The binding site on this DUF4351 domain-containing protein, from a Poribacteria bacterium, poses a mixed chemical problem. Its helices display leucine, isoleucine and phenylalanine among charged lysine, arginine and glutamate side chains. A binder has to cover the oily surface while leaving those charges with either water or a suitable partner.

The target sequence: MAKSMADVLREEGIKRGREEGKAQAKRENIIKLLQIRFENVPETVTQKVKRIRSLSRLNSLFEKAASIDSLDDFDE

The starting binder, a nanobody of 115 residues: QVQLQESGGGLVQAGGSLRLSCAVSGITSPPYAMYWYRQAPGKQRELVAIISKNLIEVYADSAKGRFTISRDNTKNTVYLQMDNLKPEDTAVYYCNAELNRRRYWGQGTQVTVSS

Predicted complex (target, then binder):
């Protein structure tokens, strides 16, 4: 059975929403991790993280947030 | 001297549970943050969970929903409750304390999950 255009559009919307939810959760976790580790996280850093849309990039930044010795080393 | 001692590792069947402990000694105040890391053979060491002095918790994706980090500041001890263990959780687990802008590592405790 061939998919209707409506079915294709609905499936794409569900997938996009799931990916967006994962990305938002990761942005929040990165910011939270930085705030736990560093006393004063500049707003410029948190805003740059909030603008990142790639889940792959966000996963890399999460590992960096956990491992860097100084906030200056956070390459957002 | 700041020293970290992990305990509670061992061999467990898949689906089982373990509770890791890490006692911190040689300090005058609770560490700013306490961490659990793990390293499987041939892989990079990865964060499992972090807990702040104020008990704020962050988990890696692999730990969410199965592992719980906690700490007792009066004993300067951090814990990792690991439930529903999988063979993929097999690794050496390391405790780490962040204190005075320095990070101190324990020796590690082996966790082995058999299928």
């Amino acid at each position: 059975m061939a998919k209707s255009m409506a079915d294709v559009l609905r499936e794409e919307g569900i997938k996009r929403g799931r990916e967006e939810g994962k990305a938002q959760a990761k942005r929040e976790n990165i910011i939270k991790l930085l705030q736990i580790r560093f006393e004063n996280v500049p707003e410029t850093v948190t805003q740059k993280v909030k603008r990142i849309r790639s889940l792959s990039r966000l996963n890399s930044l999460f590992e960096k947030a956990a491992s860097i010795d100084s906030l200056d080393d956070f390459d957002e | 001297q700041v020293q970290l001692q992990e305990s509670g590792g061992g061999l467990v069947q898949a689906g089982g549970s373990l509770r890791l402990s890490c006692a911190v000694s040689g300090i005058t105040s609770p560490p700013y943050a306490m961490y659990w890391y793990r390293q499987a053979p041939g892989k990079q060491r990865e964060l499992v969970a972090i807990i702040s002095k104020n008990l704020i918790e962050v988990y890696a994706d692999s730990a969410k929903g199965r592992f719980t980090i906690s700490r007792d500041n009066t004993k300067n001890t951090v814990y990792l409750q690991m439930d529903n263990l999988k063979p993929e959780d097999t690794a050496v687990y390391y405790c780490n304390a962040e204190l005075n802008r320095r990070r101190y590592w324990g020796q590690g405790t082996q966790v082995t999950v058999s299928s």

All structures here are predicted by computer, and the outcomes are computed from their interfaces rather than measured. Residues are numbered sequentially along each chain, not by an antibody scheme. Each trial makes its replacements in the running best and is compared with it.

## Trial 1: A33Y

Binder A33, in the CDR1 loop, only grazes target I36. True or false: A33Y is predicted to cost some binding.

Result: True, predicted binding falls. The binder can no longer be placed with confidence, so its new contacts are unknown. A tyrosine ring may need more room than this spot offers.

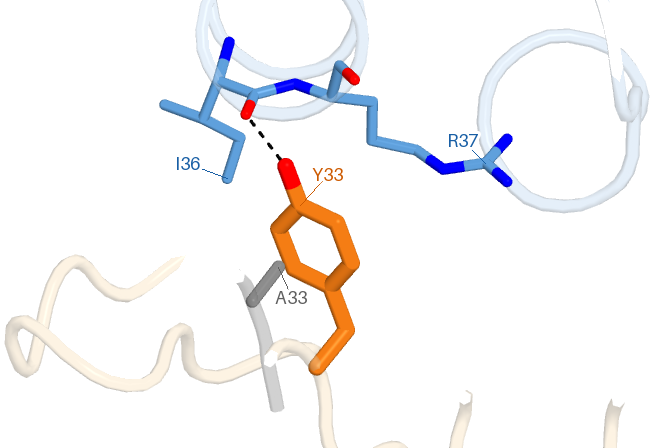
A33Y beside target I36 and R37, with the old side chain gray, the new one orange and target residues blue. Each close-up shows one of several predicted models, with close polar atoms joined by dashes; the text counts only contacts that most of the models share.

## Trial 2: E98L

Binder E98, in CDR3, forms a salt bridge with target R37. What is E98L likely to do to binding?

Result: Diminish it, according to the prediction, which yields no reliable arrangement of the complex. Leucine cannot pair with a charge, so losing the salt bridge is a plausible cause.

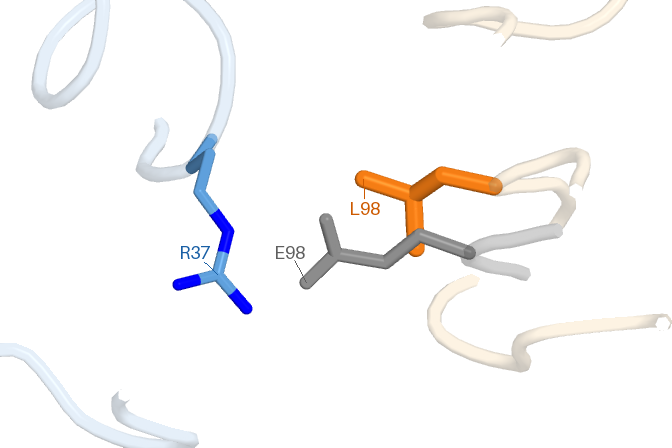
E98L with target R37.

## Trial 3: R103T

Binder R103, in CDR3, hydrogen-bonds to the backbone of target A66 but lies near another positive charge, target R37. What is the binding verdict on R103T?

Result: Unfavorable, with weaker predicted binding. T103 makes no lasting contact, and among other shifts, target R37 loses its salt bridge with binder E98 and its packing with binder Y32. Relieving the repulsion apparently does not repay these losses.

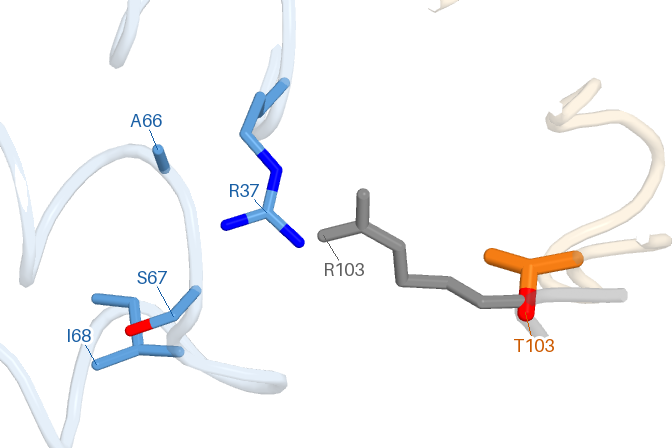
R103T with target R37, A66, S67 and I68.

## Trial 4: Y32N

Binder Y32, in CDR1, rests against target I36 and R37. Should Y32N be a priority when choosing which binders to make?

Result: Yes, predicted binding rises, and Y32N joins the running best. N32 hydrogen-bonds to the backbone of target I36, although binder Y37 loses its bond to target A66. The amide probably suits exposed backbone near the helix end. Binder E46 also leaves the vicinity of the similarly charged target E63, which may help.

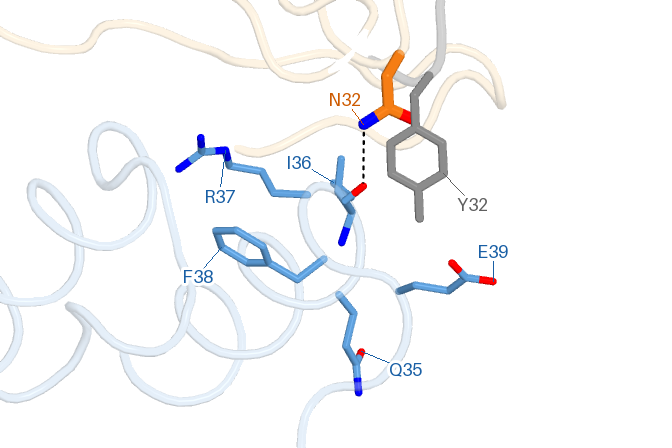
Y32N with the target stretch from Q35 to E39.

## Trial 5: I56V+L99I

Binder I56, in CDR2, lies against target K32 and I36, while binder L99, in CDR3, has no regular target partner. True or false: I56V+L99I is expected to cost some binding.

Result: False, predicted binding is retained, and the running best stays as it is. V56 touches the same residues and I99 remains unengaged, suggesting that a shorter chain suffices at 56.

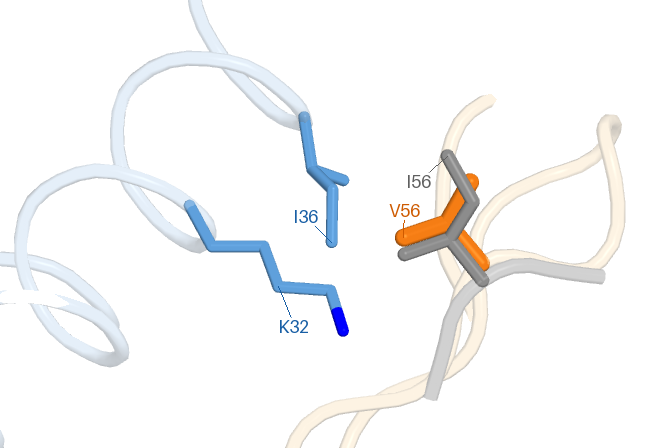
I56V with target K32 and I36.

## Trial 6: R103Q

Binder R103 still bonds to the backbone of target A66, close to target R37. What is R103Q likely to do to binding?

Result: Diminish it greatly, in the model. Q103 merely brushes target R37 and lacks the backbone bond, although binder Y37 regains its own bond to A66. Binder E46 again approaches target E63. A neutral polar chain seems a poor substitute for arginine.

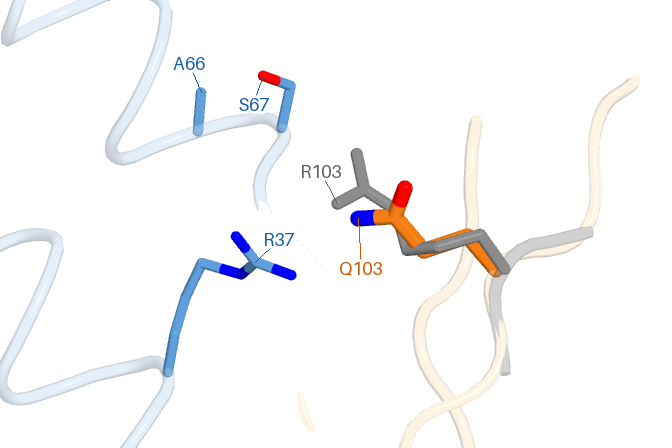
R103Q with target R37, A66 and S67.

## Trial 7: I56M

Binder I56 presents a branched side chain to target K32 and I36. What is the binding verdict on I56M?

Result: Indifferent, with no real predicted change, so I56 stays. Flexible methionine covers the same residues, which suggests that exact shape matters little here.

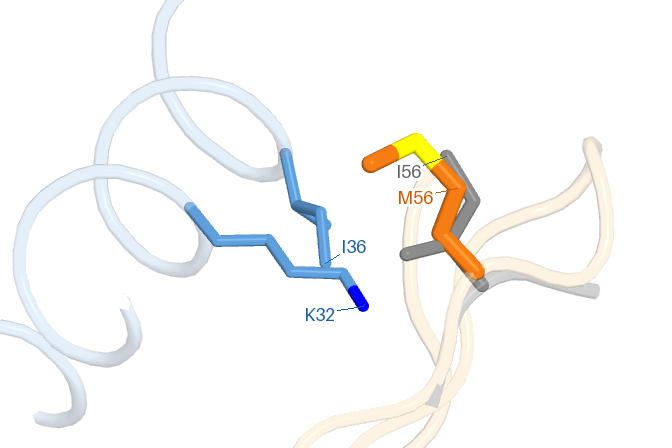
I56M with target K32 and I36.

## Trial 8: N32M+E98N

Binder N32 bonds to the backbone of target I36, and binder E98 pairs with target R37. Does N32M+E98N deserve priority?

Result: No, predicted binding falls sharply. M32 has no stable contact, N98 scarcely reaches target R37, and binder R103 loses its bond to target A66. Both replacements remove a polar interaction, so either or both could be responsible.

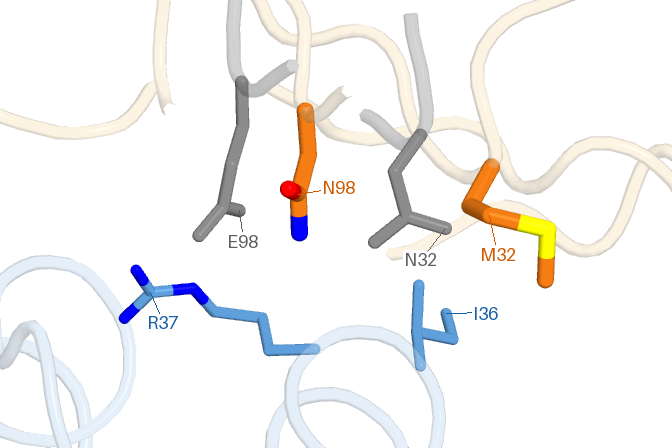
N32M+E98N with target I36 and R37.

## Trial 9: R103K

Binder R103 offers its guanidinium group near target R37 and bonds to the backbone of target A66. True or false: R103K is predicted to cost some binding.

Result: True, modelled binding weakens. K103 keeps both the backbone bond and the nearby like charge, so the contacts do not explain the loss. Arginine's broad, flat tip may fit better than lysine's compact one.

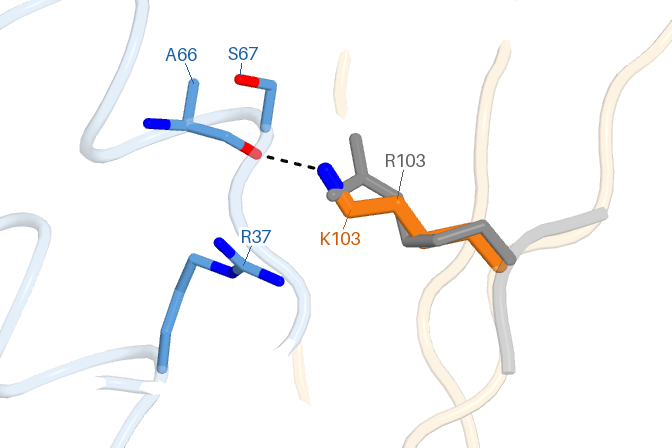
R103K with target R37, A66 and S67.

## Trial 10: N32S+S52T

Binder N32 bonds to the backbone of target I36, and binder S52, in CDR2, nestles against that same residue. What is N32S+S52T likely to do to binding?

Result: Weaken it severely, the prediction says, with no trustworthy placement of the binder. Serine might be too short for the backbone bond, or threonine might crowd I36, but this trial cannot separate them.

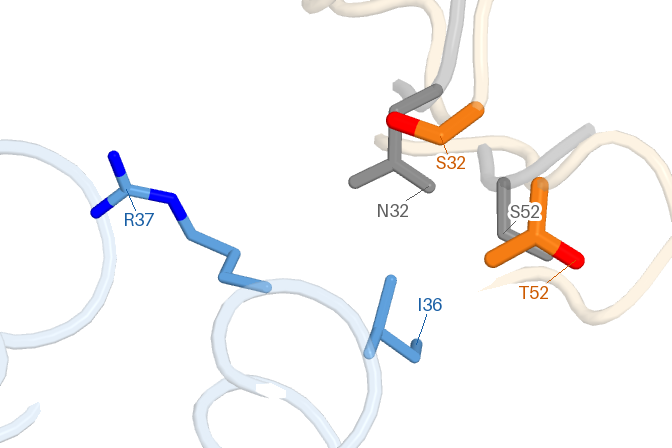
N32S+S52T with target I36 and R37.

## Trial 11: Y59S

Binder Y59, in CDR2, makes only glancing contact with target N29 and F62. What is the binding verdict on Y59S?

Result: Indifferent, as computed binding hardly moves, and Y59 stays. S59 is just as peripheral, so the ring probably adds little to the interface.

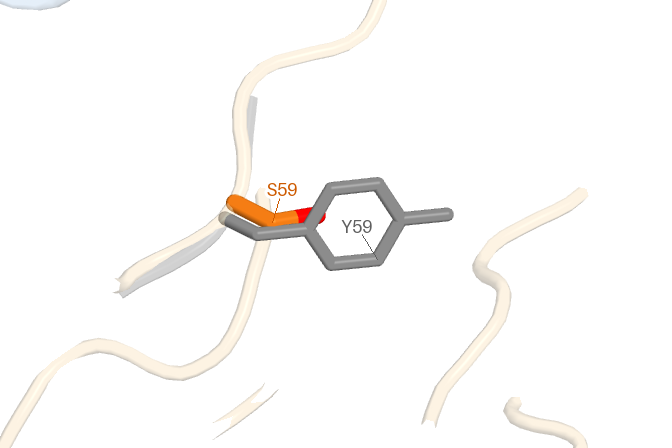
Y59S, with no target residue close enough to be drawn.

## Trial 12: N32H+L99I

Binder N32 bonds to the backbone of target I36, whereas binder L99 has no consistent target contact. Should N32H+L99I be prioritized?

Result: Yes, predicted binding rises, and both replacements enter the running best. H32 hydrogen-bonds to the backbones of target I36 and R37 and leans on R37, while I99 stays unengaged. Histidine may combine polar bonding with ring packing, although its effect is not isolated from that of L99I.

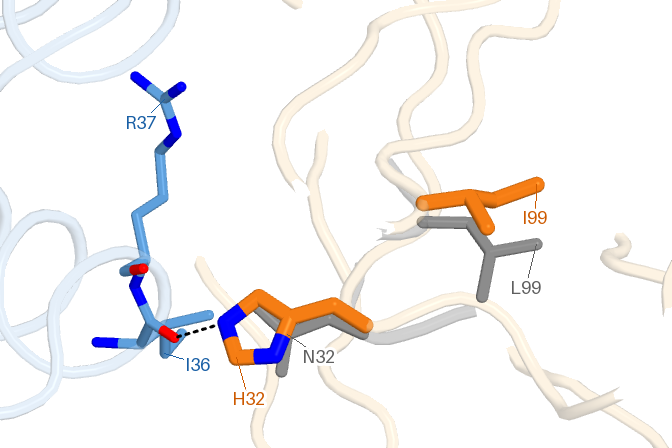
N32H+L99I with target I36 and R37.

## Trial 13: E57R

Binder E57, in CDR2, hydrogen-bonds through its backbone to target K32. True or false: E57R is expected to cost some binding.

Result: False, predicted binding holds about level, and E57 stays. R57 only skims target K32. Tolerance of a reversed charge suggests that this side chain contributes little.

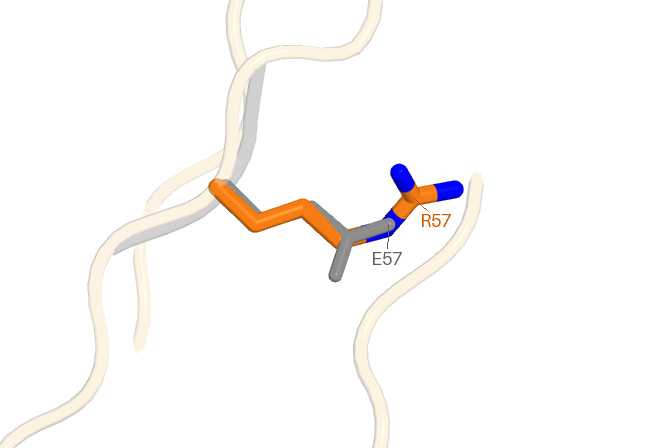
E57R, with no target residue near enough to appear.

## Trial 14: I50L+V58F

In CDR2, binder I50 touches target L33, and binder V58 sits against target N29, K32 and F62. What is I50L+V58F likely to do to binding?

Result: Diminish it greatly, by the computed comparison. L50 still meets L33, and F58 adds target L33 and I36 to its contacts. However, binder S52 loses target I36, binder I56 loses target K32, and the salt bridge from binder D61 to target K26 breaks. The larger ring may wedge its neighbors away, though I50L could share the blame.

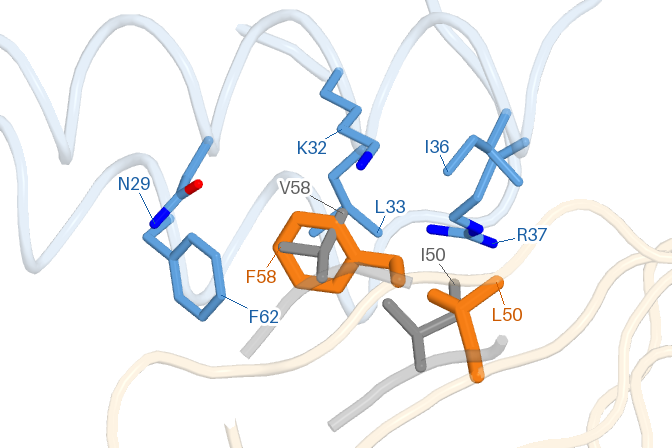
I50L+V58F with target N29, K32, L33, I36, R37 and F62.

## Trial 15: Y35A

Binder Y35, in CDR1, hydrogen-bonds to target R37. What is the binding verdict on Y35A?

Result: Favorable, with stronger predicted binding, so Y35A joins the running best. A35 has no persistent contact, and binder H32 gives up its bond to target I36. Yet binder Y37 now presses against target A66 and bonds to its backbone, and binder L47 reaches target L33. Removing the ring probably lets the framework settle closer.

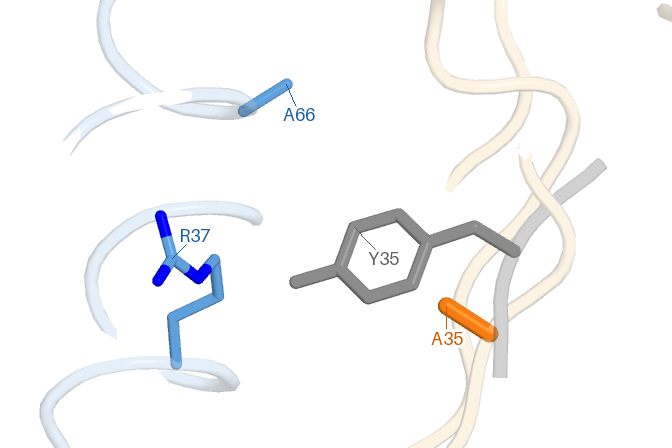
Y35A with target R37 and A66.

## Trial 16: I56S

Binder I56 still contacts target K32 and I36. Is there reason to prioritize I56S?

Result: No particular reason, since predicted binding is about unchanged, and I56 stays. S56 touches only I36, while the backbone of binder E57 gains a hydrogen bond to target K32, perhaps offsetting the lost packing.

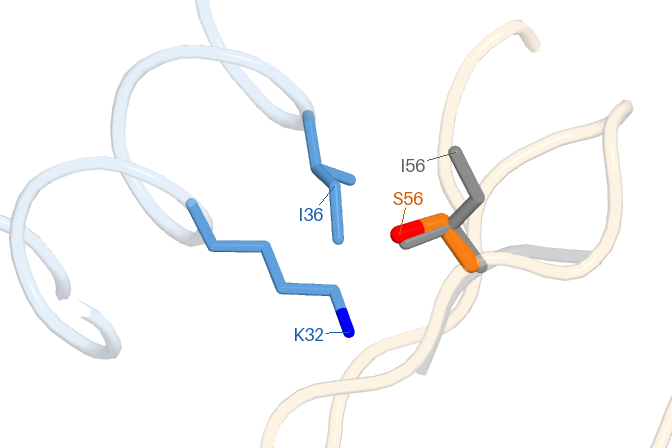
I56S with target K32 and I36.

## What this target wants from a binder

The overall best design carries Y32H+Y35A+L99I. Its predicted binding is far better than the starting binder's, and its interface is modelled with confidence.

Its sequence: QVQLQESGGGLVQAGGSLRLSCAVSGITSPPHAMAWYRQAPGKQRELVAIISKNLIEVYADSAKGRFTISRDNTKNTVYLQMDNLKPEDTAVYYCNAEINRRRYWGQGTQVTVSS

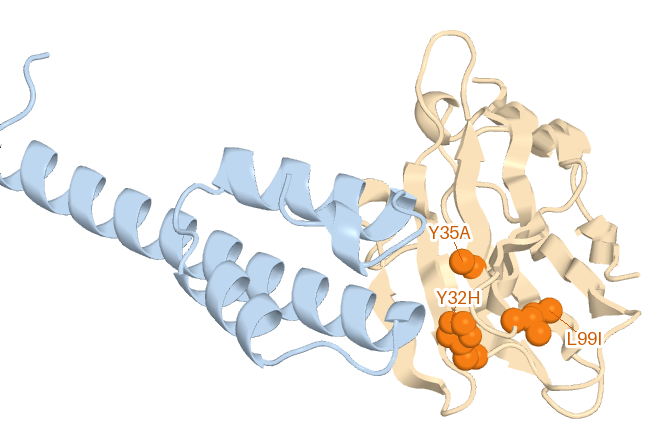
The whole final complex, with the target pale blue, the binder pale orange and side chains that differ from the start as orange spheres.

The predictions favor a binder that surrounds target R37 and bonds to nearby backbone. Binder E98 supplies the opposite charge, and H32 offers a ring that both packs and hydrogen-bonds. Binder R103 lies against R37 and bonds to the backbones of target A66 and S67. Despite the like charge, arginine is preferred there to threonine, glutamine and lysine.

Binder L47, I50 and V58 provide aliphatic cover for the patch formed by target L33, I36 and F62, with small binder S52 beside I36 and binder D61 pairing with target K26. Alanine is favored over tyrosine at binder 35, apparently helping binder Y37 meet target A66. Binder positions 56, 57 and 59 tolerate the replacements tried.

The predictions argue against tyrosine at binder 33, removing the acid at 98 and replacing the arginine at 103. They also disfavor N32S+S52T and I50L+V58F, which suggests caution about adding bulk against the hydrophobic patch.